Antibody recognition of an alcohol dehydrogenase from Actinomycetota

A surface that mixes aromatic rings, charged side chains and exposed backbone poses a chemical problem: a binder must cover the nonpolar parts while replacing the water it strips from the polar ones. Here the surface belongs to an alcohol dehydrogenase from Actinomycetota, possibly just one domain of it, and the binder is an antibody Fv. All structures and changes in binding described here are computational predictions, not experimental observations.

Target sequence: MRSDQRLCTRNGCREEARVALTFQYANSVIWVDHLSDERRPQVYEFCEIHWNRFAPPTGWTLEDRRRTVVLPFVHRLAG

Starting antibody: VH: EVQLVESGGGLVQPGGSLRLSCAASGYTFTDRVIHWVRQAPGKGLEWVGMIRPSDSYTRFNPNFKDRFTISADTSKNTAYLQMNSLRAEDTAVYYCATKEGEIFSLTYWGQGTLVTVSS VL: DIQMTQSPSSLSASVGDRVTITCKSSQSVYFEALQKNLLAWYQQKPGKAPKLLIYWGSKLQSGVPSRFSGSGSGTDFTLTISSLQPEDFATYYCQQTNRFPGTFGQGTKVEIK

Structure prediction before any mutation:
Amino acid sequence: MRSDQRLCTRNGCREEARVALTFQYANSVIWVDHLSDERRPQVYEFCEIHWNRFAPPTGWTLEDRRRTVVLPFVHRLAG
Amino acid sequence: EVQLVESGGGLVQPGGSLRLSCAASGYTFTDRVIHWVRQAPGKGLEWVGMIRPSDSYTRFNPNFKDRFTISADTSKNTAYLQMNSLRAEDTAVYYCATKEGEIFSLTYWGQGTLVTVSS
Amino acid sequence: DIQMTQSPSSLSASVGDRVTITCKSSQSVYFEALQKNLLAWYQQKPGKAPKLLIYWGSKLQSGVPSRFSGSGSGTDFTLTISSLQPEDFATYYCQQTNRFPGTFGQGTKVEIK
Repeated sequence: MRSDQRLCTRNGCREEARVALTFQYANSVIWVDHLSDERRPQVYEFCEIHWNRFAPPTGWTLEDRRRTVVLPFVHRLAG
Repeated sequence: EVQLVESGGGLVQPGGSLRLSCAASGYTFTDRVIHWVRQAPGKGLEWVGMIRPSDSYTRFNPNFKDRFTISADTSKNTAYLQMNSLRAEDTAVYYCATKEGEIFSLTYWGQGTLVTVSS
Repeated sequence: DIQMTQSPSSLSASVGDRVTITCKSSQSVYFEALQKNLLAWYQQKPGKAPKLLIYWGSKLQSGVPSRFSGSGSGTDFTLTISSLQPEDFATYYCQQTNRFPGTFGQGTKVEIK
């Protein structure tokens, strides 16, 4: 793995990060974004594998803010 | 201080309807999800559903079918649980609750309101 | 739905005893995004609402006495009361929120011996 590669946040994962997750605790919403230019400590970055397995906790919803990306049924809103 | 106060419980016949209220204070009402949890007499706790008051998004425990709805009135800082087609099995104390900060668990609970469904 | 099974269903103990209660989930309650177990413990006294004791499986809620502790991960969790006090006689519930819908254990009643 090159030292400049941007890796998935999950402990022990060596896959490249693809998706940014931000927890908005006030409204129990997880914002889903494209990776920003700068990595931020409060933003979790998942690879494709971990993103495909991701589901929000009870009482939380996903707000996918990646423009034009319409996920068919791979990621289900739960709450 | 955060407070939640339930009201509207009482005795109702099977097939009847009842609306419970959850009056919230001590925080910005639209900043937190309100959950409803019930407990039948002598039994455990069961999650009923939730509302996000900022946009009125709701979710329900699948076990309740379409008999219950949840709404909120942001001008009154109040959430509501509308229960229709009530059955004896719906007899329970009904709580509203919310979470605090960066946890996923219910930190603030109301005192509960008793709903009794019997002939 | 994730099934939450508590053991024992009830127990009798004396003031000063060490008490342990277990909670087993049918699926992992580990939330990988935050690397936290989304498992809580509540105490409930008769006629009162539940009170949060432990969140994230092991983190003590503010204002809860340090004799309460939580441990475990994934599917197996334990609530421990290191020295039981008179005010600890209550029913205890675990709850998972990792999967919809959030589910509670059936409860463990702790009674005076």

Numbering is sequential along each chain and follows no antibody scheme. Antibody residues are marked heavy or light, and unmarked residues belong to the target. Each mutant is made from, and compared with, the template, meaning the best design so far.

1. Light Tyr30→Leu + light Gln35→Glu is predicted to improve binding and becomes the template. In CDR-L1, light Gln35 only grazes Thr9 and Asn11, whereas the glutamate forms a salt bridge with Arg10 and a hydrogen bond to the Asn11 backbone. Light 30 makes no steady contact in either form, so the new charge pair is the likelier cause.

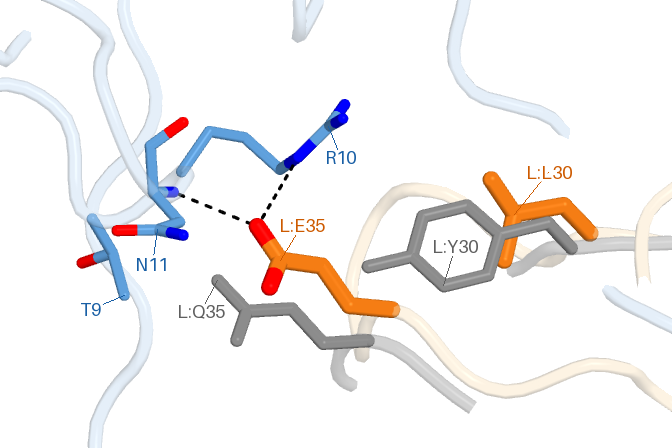
Light Gln35→Glu + light Tyr30→Leu near Thr9, Arg10 and Asn11, with old side chains gray, new ones orange and target residues blue. Here and below, any dashes link polar atoms that lie close in one sampled model; a bond that most other predictions lack is treated as absent in the text.

2. Heavy Arg52→Gly + heavy Glu102→Gln is a far poorer predicted binder. In the template, the CDR-H2 arginine lies against Asn27 and Val29 and hydrogen-bonds to Thr61, while the CDR-H3 glutamate rests on Tyr25. The mutant cannot be placed reliably on the target. Removing the entire arginine side chain is a plausible cause.

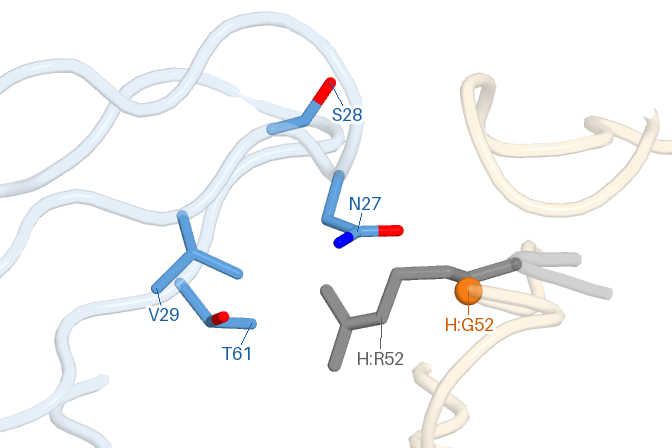
Heavy Arg52→Gly beside Asn27, Ser28, Val29 and Thr61.

3. Light Leu34→Ile + light Arg99→Thr is predicted to be tolerated but brings no gain, so the template stands. Isoleucine covers Phe23 and Tyr44 as leucine does. In CDR-L3, the backbone hydrogen bond from light 99 to Thr58 fades, suggesting that this bond is dispensable.

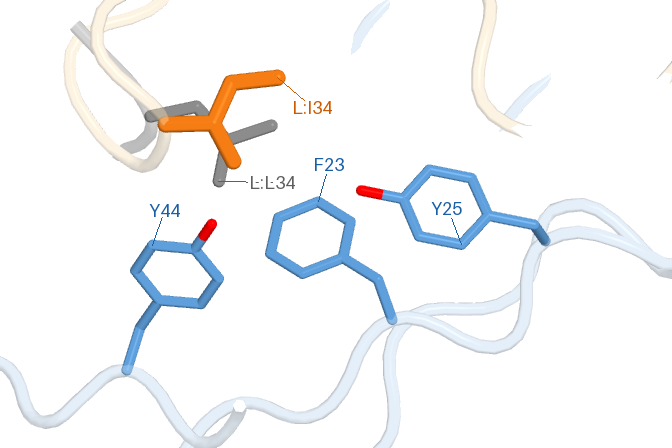
Light Leu34→Ile with Phe23, Tyr25 and Tyr44.

4. Heavy Lys99→Arg + heavy Glu102→Arg is predicted to bind more tightly, and both CDR-H3 mutations are carried forward. Heavy Arg99 keeps the lysine's contact with Trp60 and its hydrogen bond to the Tyr25 backbone, and the broader guanidinium group also bonds to Ser28. Heavy Arg102 lies on Tyr25, where a cation may suit the ring better than a carboxylate. Either could supply the gain.

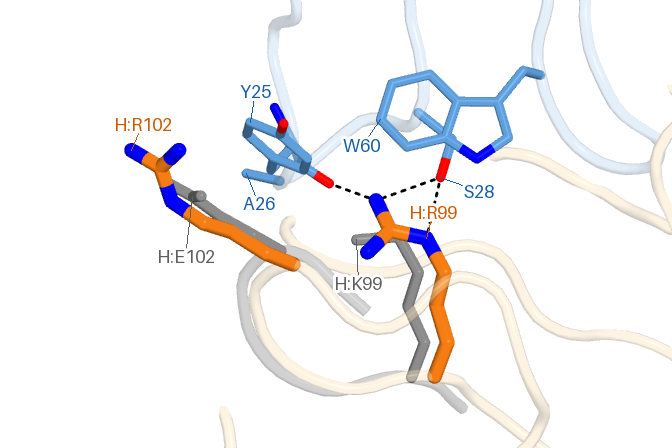
Heavy Lys99→Arg + heavy Glu102→Arg among Tyr25, Ala26, Ser28 and Trp60.

5. Light Glu32→Asp + light Leu34→Phe is predicted to be advantageous, giving a new template. The shorter acid retains the salt bridges to Arg10 and Arg53 and now touches Phe46. Phenylalanine meets Phe23 and Tyr44, as leucine did, probably with more surface. Neighboring light Ala33 loses contact with Phe46 and Phe54, evidently an affordable loss.

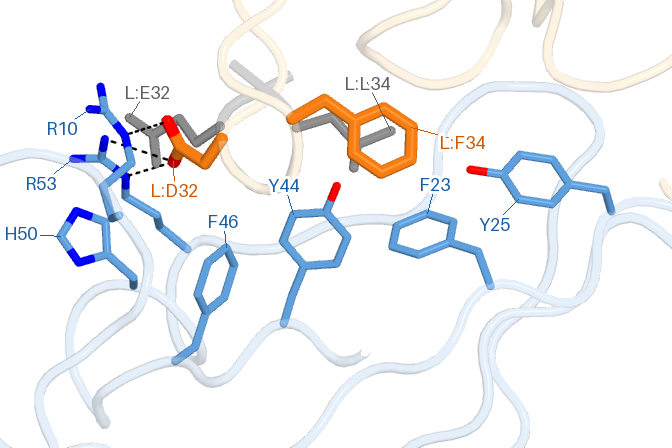
Light Glu32→Asp + light Leu34→Phe with Arg10, Phe23, Tyr44, Phe46 and Arg53.

6. Heavy Arg52→Phe + light Thr97→Pro is predicted to be severely damaging, and no dependable binding geometry emerges. Phenylalanine cannot reproduce the arginine's hydrogen bond to Thr61. Proline restricts the CDR-L3 backbone where light Thr97 bonds to the backbone of Thr58. Either change could undo the fit.

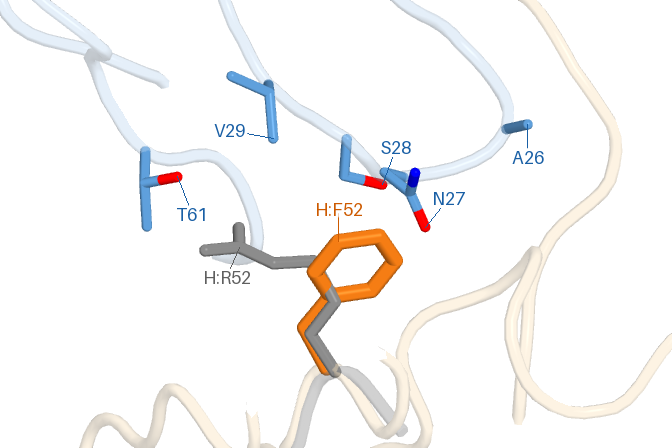
Heavy Arg52→Phe, laid onto the template's pose, near Asn27, Val29 and Thr61.

7. Heavy Arg102→Ser + light Pro101→Glu is predicted to bind more weakly. Serine still touches Tyr25, and light 101 remains at the fringe of Thr58, so the contacts do not explain the decline. Less cover for the tyrosine ring, or a looser CDR-L3 without its proline, may contribute.

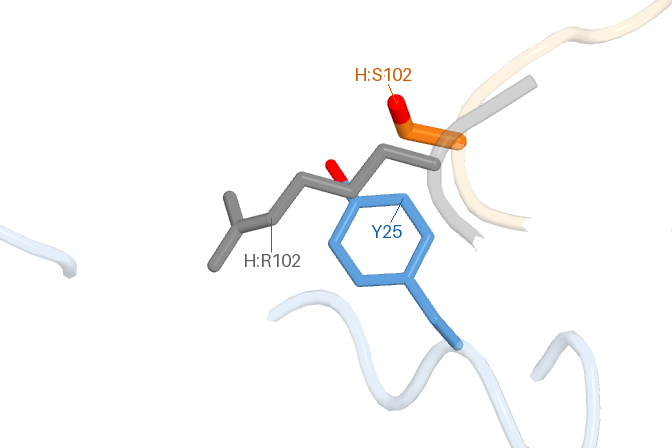
Heavy Arg102→Ser beside Tyr25.

8. Heavy Phe104→Leu + light Ala33→Pro leaves predicted binding about the same and is not adopted. In CDR-H3, leucine keeps Tyr25 and Trp60 but gives up Phe23 and Pro57. The proline extends the alanine's contact with Phe23 to Tyr44, Phe46 and Phe54. A loss on one chain may be offset by a gain on the other.

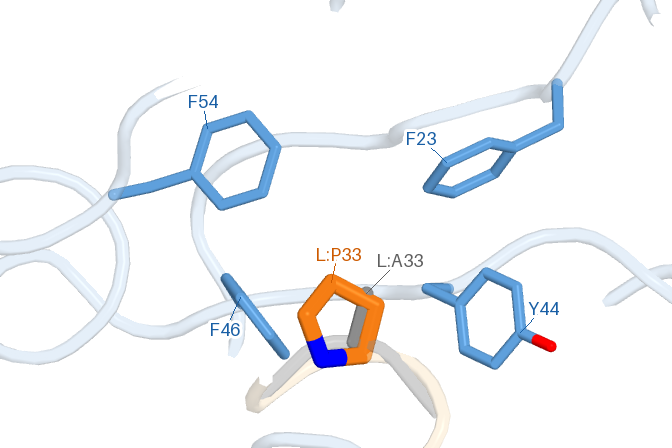
Light Ala33→Pro among Phe23, Tyr44, Phe46 and Phe54.

9. Light Leu30→Asp + light Pro101→Ser is predicted to impair binding. Aspartate turns a glancing contact with Arg10 into a salt bridge, but light Asp32 and light Glu35 already pair with that arginine, and another acid may crowd them. Light 101 still only brushes Thr58, although losing its proline again accompanies a decline.

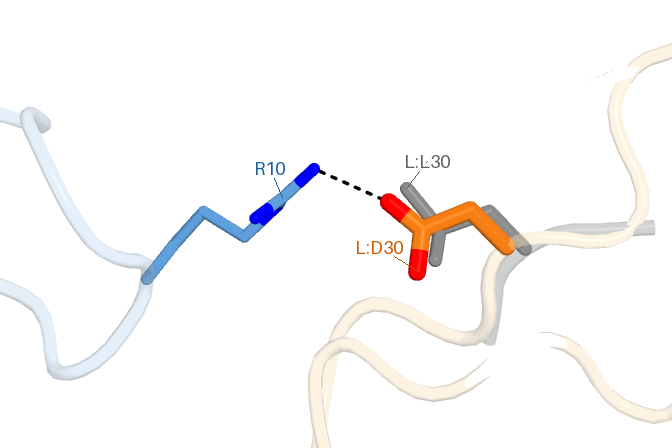
Light Leu30→Asp beside Arg10.

10. With heavy Phe104→Gln + light Ala33→Val, predicted binding is much weaker. Glutamine hydrogen-bonds to Trp60 but abandons Phe23, Tyr25 and Pro57, probably a poor exchange in so nonpolar a patch. Valine reaches the same rings that proline did, yet light Asp32 loses its salt bridge to Arg53, hinting that the branched side chain displaces the loop.

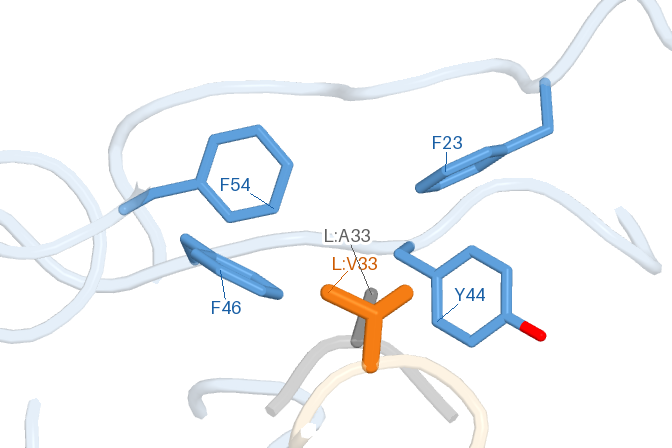
Light Ala33→Val among Phe23, Tyr44, Phe46 and Phe54.

11. Heavy Arg102→Tyr + light Ala33→Ile is predicted to impair binding sharply. Tyrosine stays on Tyr25, and isoleucine adds Tyr44 and Phe46 to the contact with Phe23, while light Asp32 slips off Phe46. These shifts hardly account for so large a drop. Branching at light 33 is again suspect, as is the lost cation.

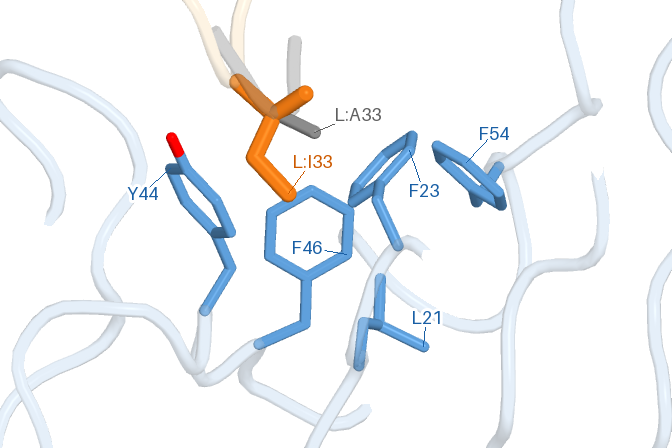
Light Ala33→Ile with Leu21, Phe23, Tyr44, Phe46 and Phe54.

12. Heavy Phe104→Met + light Phe34→Ala is a poorer predicted binder. Methionine holds Phe23 and Trp60 but not Tyr25 or Pro57, and alanine leaves Phe23 and scarcely reaches Tyr44. Both mutations uncover nonpolar surface, which new contacts elsewhere, including heavy Arg59 with Ala78, apparently cannot repay.

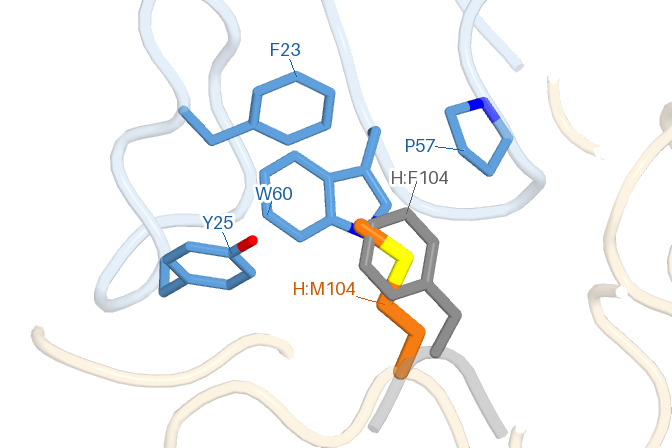
Heavy Phe104→Met with Phe23, Tyr25, Pro57 and Trp60.

13. Heavy Met50→His + light Thr97→Leu is a better predicted binder and takes over as the template. In CDR-H2, histidine replaces methionine against Gly59, while leucine preserves both the packing and the backbone hydrogen bond with Thr58. The new contacts lie elsewhere: heavy Asp31 with Ala26, heavy Arg52 with Thr61, and heavy Arg99 with Tyr25. The heavy chain may be settling closer, through either mutation.

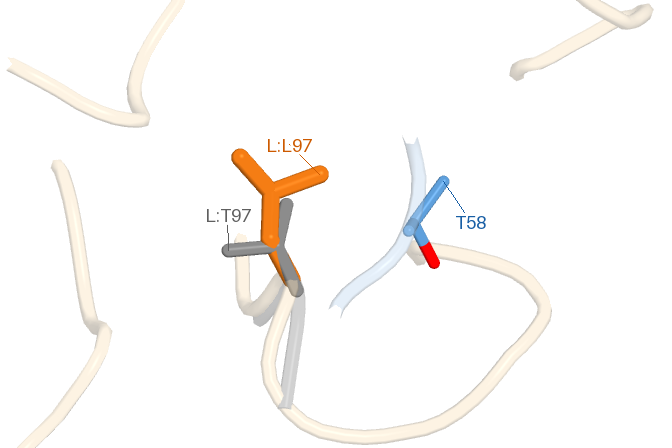
Light Thr97→Leu beside Thr58.

14. Heavy Val33→Asp + heavy Ser54→Thr is predicted to be highly damaging. Threonine gains a hydrogen bond to Asn27, but the CDR-H1 aspartate sits near Ser28 and Gly59 without a charge partner on the target, where shedding water would be costly. Heavy Arg52, heavy Arg99 and heavy Phe104 also lose their packing on Val29, Tyr25 and Phe23, respectively.

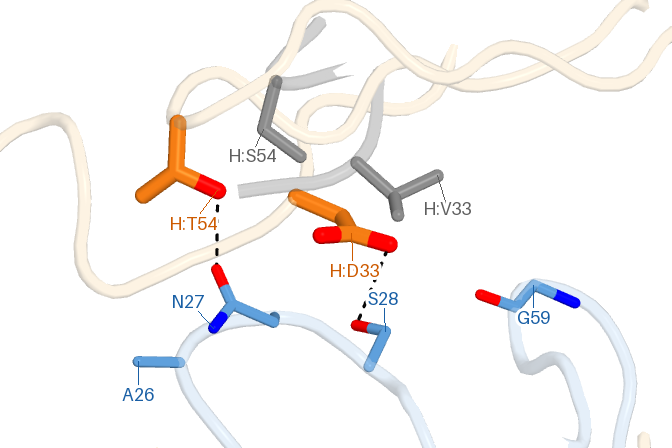
Heavy Val33→Asp + heavy Ser54→Thr near Ala26, Asn27, Ser28 and Gly59.

15. Light Phe31→Ile + light Phe100→Leu is predicted to bind far more weakly. The CDR-L1 phenylalanine spans Phe23, Phe54 and Pro57, whereas isoleucine reaches only Pro57. Light Leu100 gains packing and a backbone hydrogen bond at Thr58, so the lost aromatic contacts are the more likely cause.

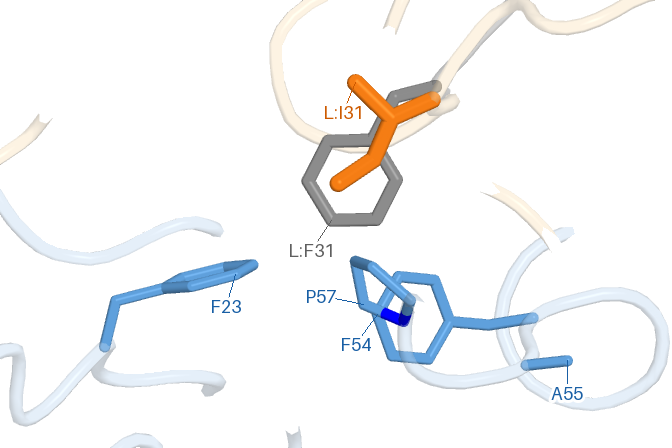
Light Phe31→Ile with Phe23, Phe54, Ala55 and Pro57.

16. Heavy Phe104→Tyr + light Asp32→Gly causes a large fall in predicted binding. Tyrosine adds a hydrogen bond to Tyr25 but loses Phe23. Glycine offers Arg10 only a backbone hydrogen bond, forfeiting the salt bridges to Arg10 and Arg53. Lost charge pairing and an awkward hydroxyl may both matter.

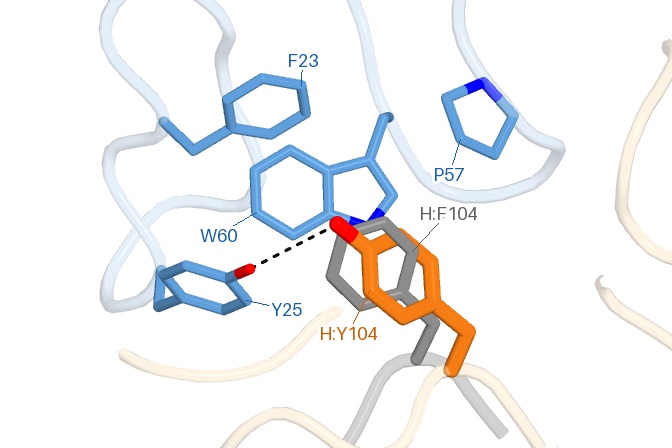
Heavy Phe104→Tyr with Phe23, Tyr25, Pro57 and Trp60.

17. Heavy Phe104→Ser + light Arg99→Lys is a much poorer predicted binder. Lysine preserves the backbone hydrogen bond to Thr58, but serine makes no lasting contact where phenylalanine joined Phe23, Tyr25, Pro57 and Trp60. Since light 99 accepted threonine earlier, the vacated aromatic patch is the probable cause.

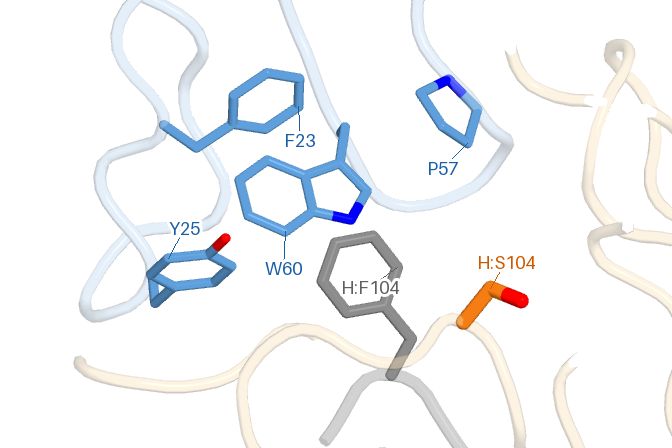
Heavy Phe104→Ser with Phe23, Tyr25, Pro57 and Trp60.

The best design is mutant 13, which has a confidently modelled interface and is predicted to bind far more tightly than the starting antibody. It carries heavy Met50→His + Lys99→Arg + Glu102→Arg and light Tyr30→Leu + Glu32→Asp + Leu34→Phe + Gln35→Glu + Thr97→Leu.

Final antibody: VH: EVQLVESGGGLVQPGGSLRLSCAASGYTFTDRVIHWVRQAPGKGLEWVGHIRPSDSYTRFNPNFKDRFTISADTSKNTAYLQMNSLRAEDTAVYYCATREGRIFSLTYWGQGTLVTVSS VL: DIQMTQSPSSLSASVGDRVTITCKSSQSVLFDAFEKNLLAWYQQKPGKAPKLLIYWGSKLQSGVPSRFSGSGSGTDFTLTISSLQPEDFATYYCQQLNRFPGTFGQGTKVEIK

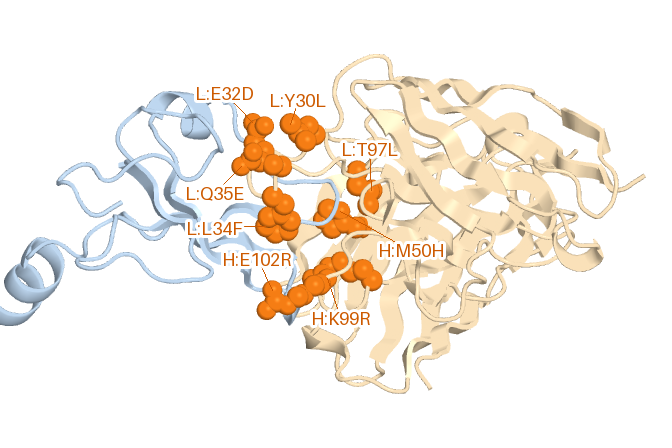
The whole final complex, with the target pale blue, the binder pale orange and side chains that differ from the start as orange spheres.

Because the mutations come in pairs, preferences at single positions are inferences. The predictions favor broad nonpolar cover for the surface around Phe23, with phenylalanine at heavy 104, light 31 and light 34. Beside it, they favor acids at light 32, facing Arg10 and Arg53, and at light 35, facing Arg10. Arginine suits heavy 52 at Thr61, heavy 99 at Ser28 and the Tyr25 backbone, and heavy 102 on the Tyr25 ring. The Thr58–Gly59 loop is best met by leucine at light 97, with its backbone hydrogen bond intact, and histidine at heavy 50.

The predictions disfavor small or polar residues at heavy 104, valine or isoleucine at light 33, acids at heavy 33 or light 30, and replacement of heavy Arg52 or light Pro101. An extra hydrogen bond is not expected to make up for lost aromatic packing or charge pairing.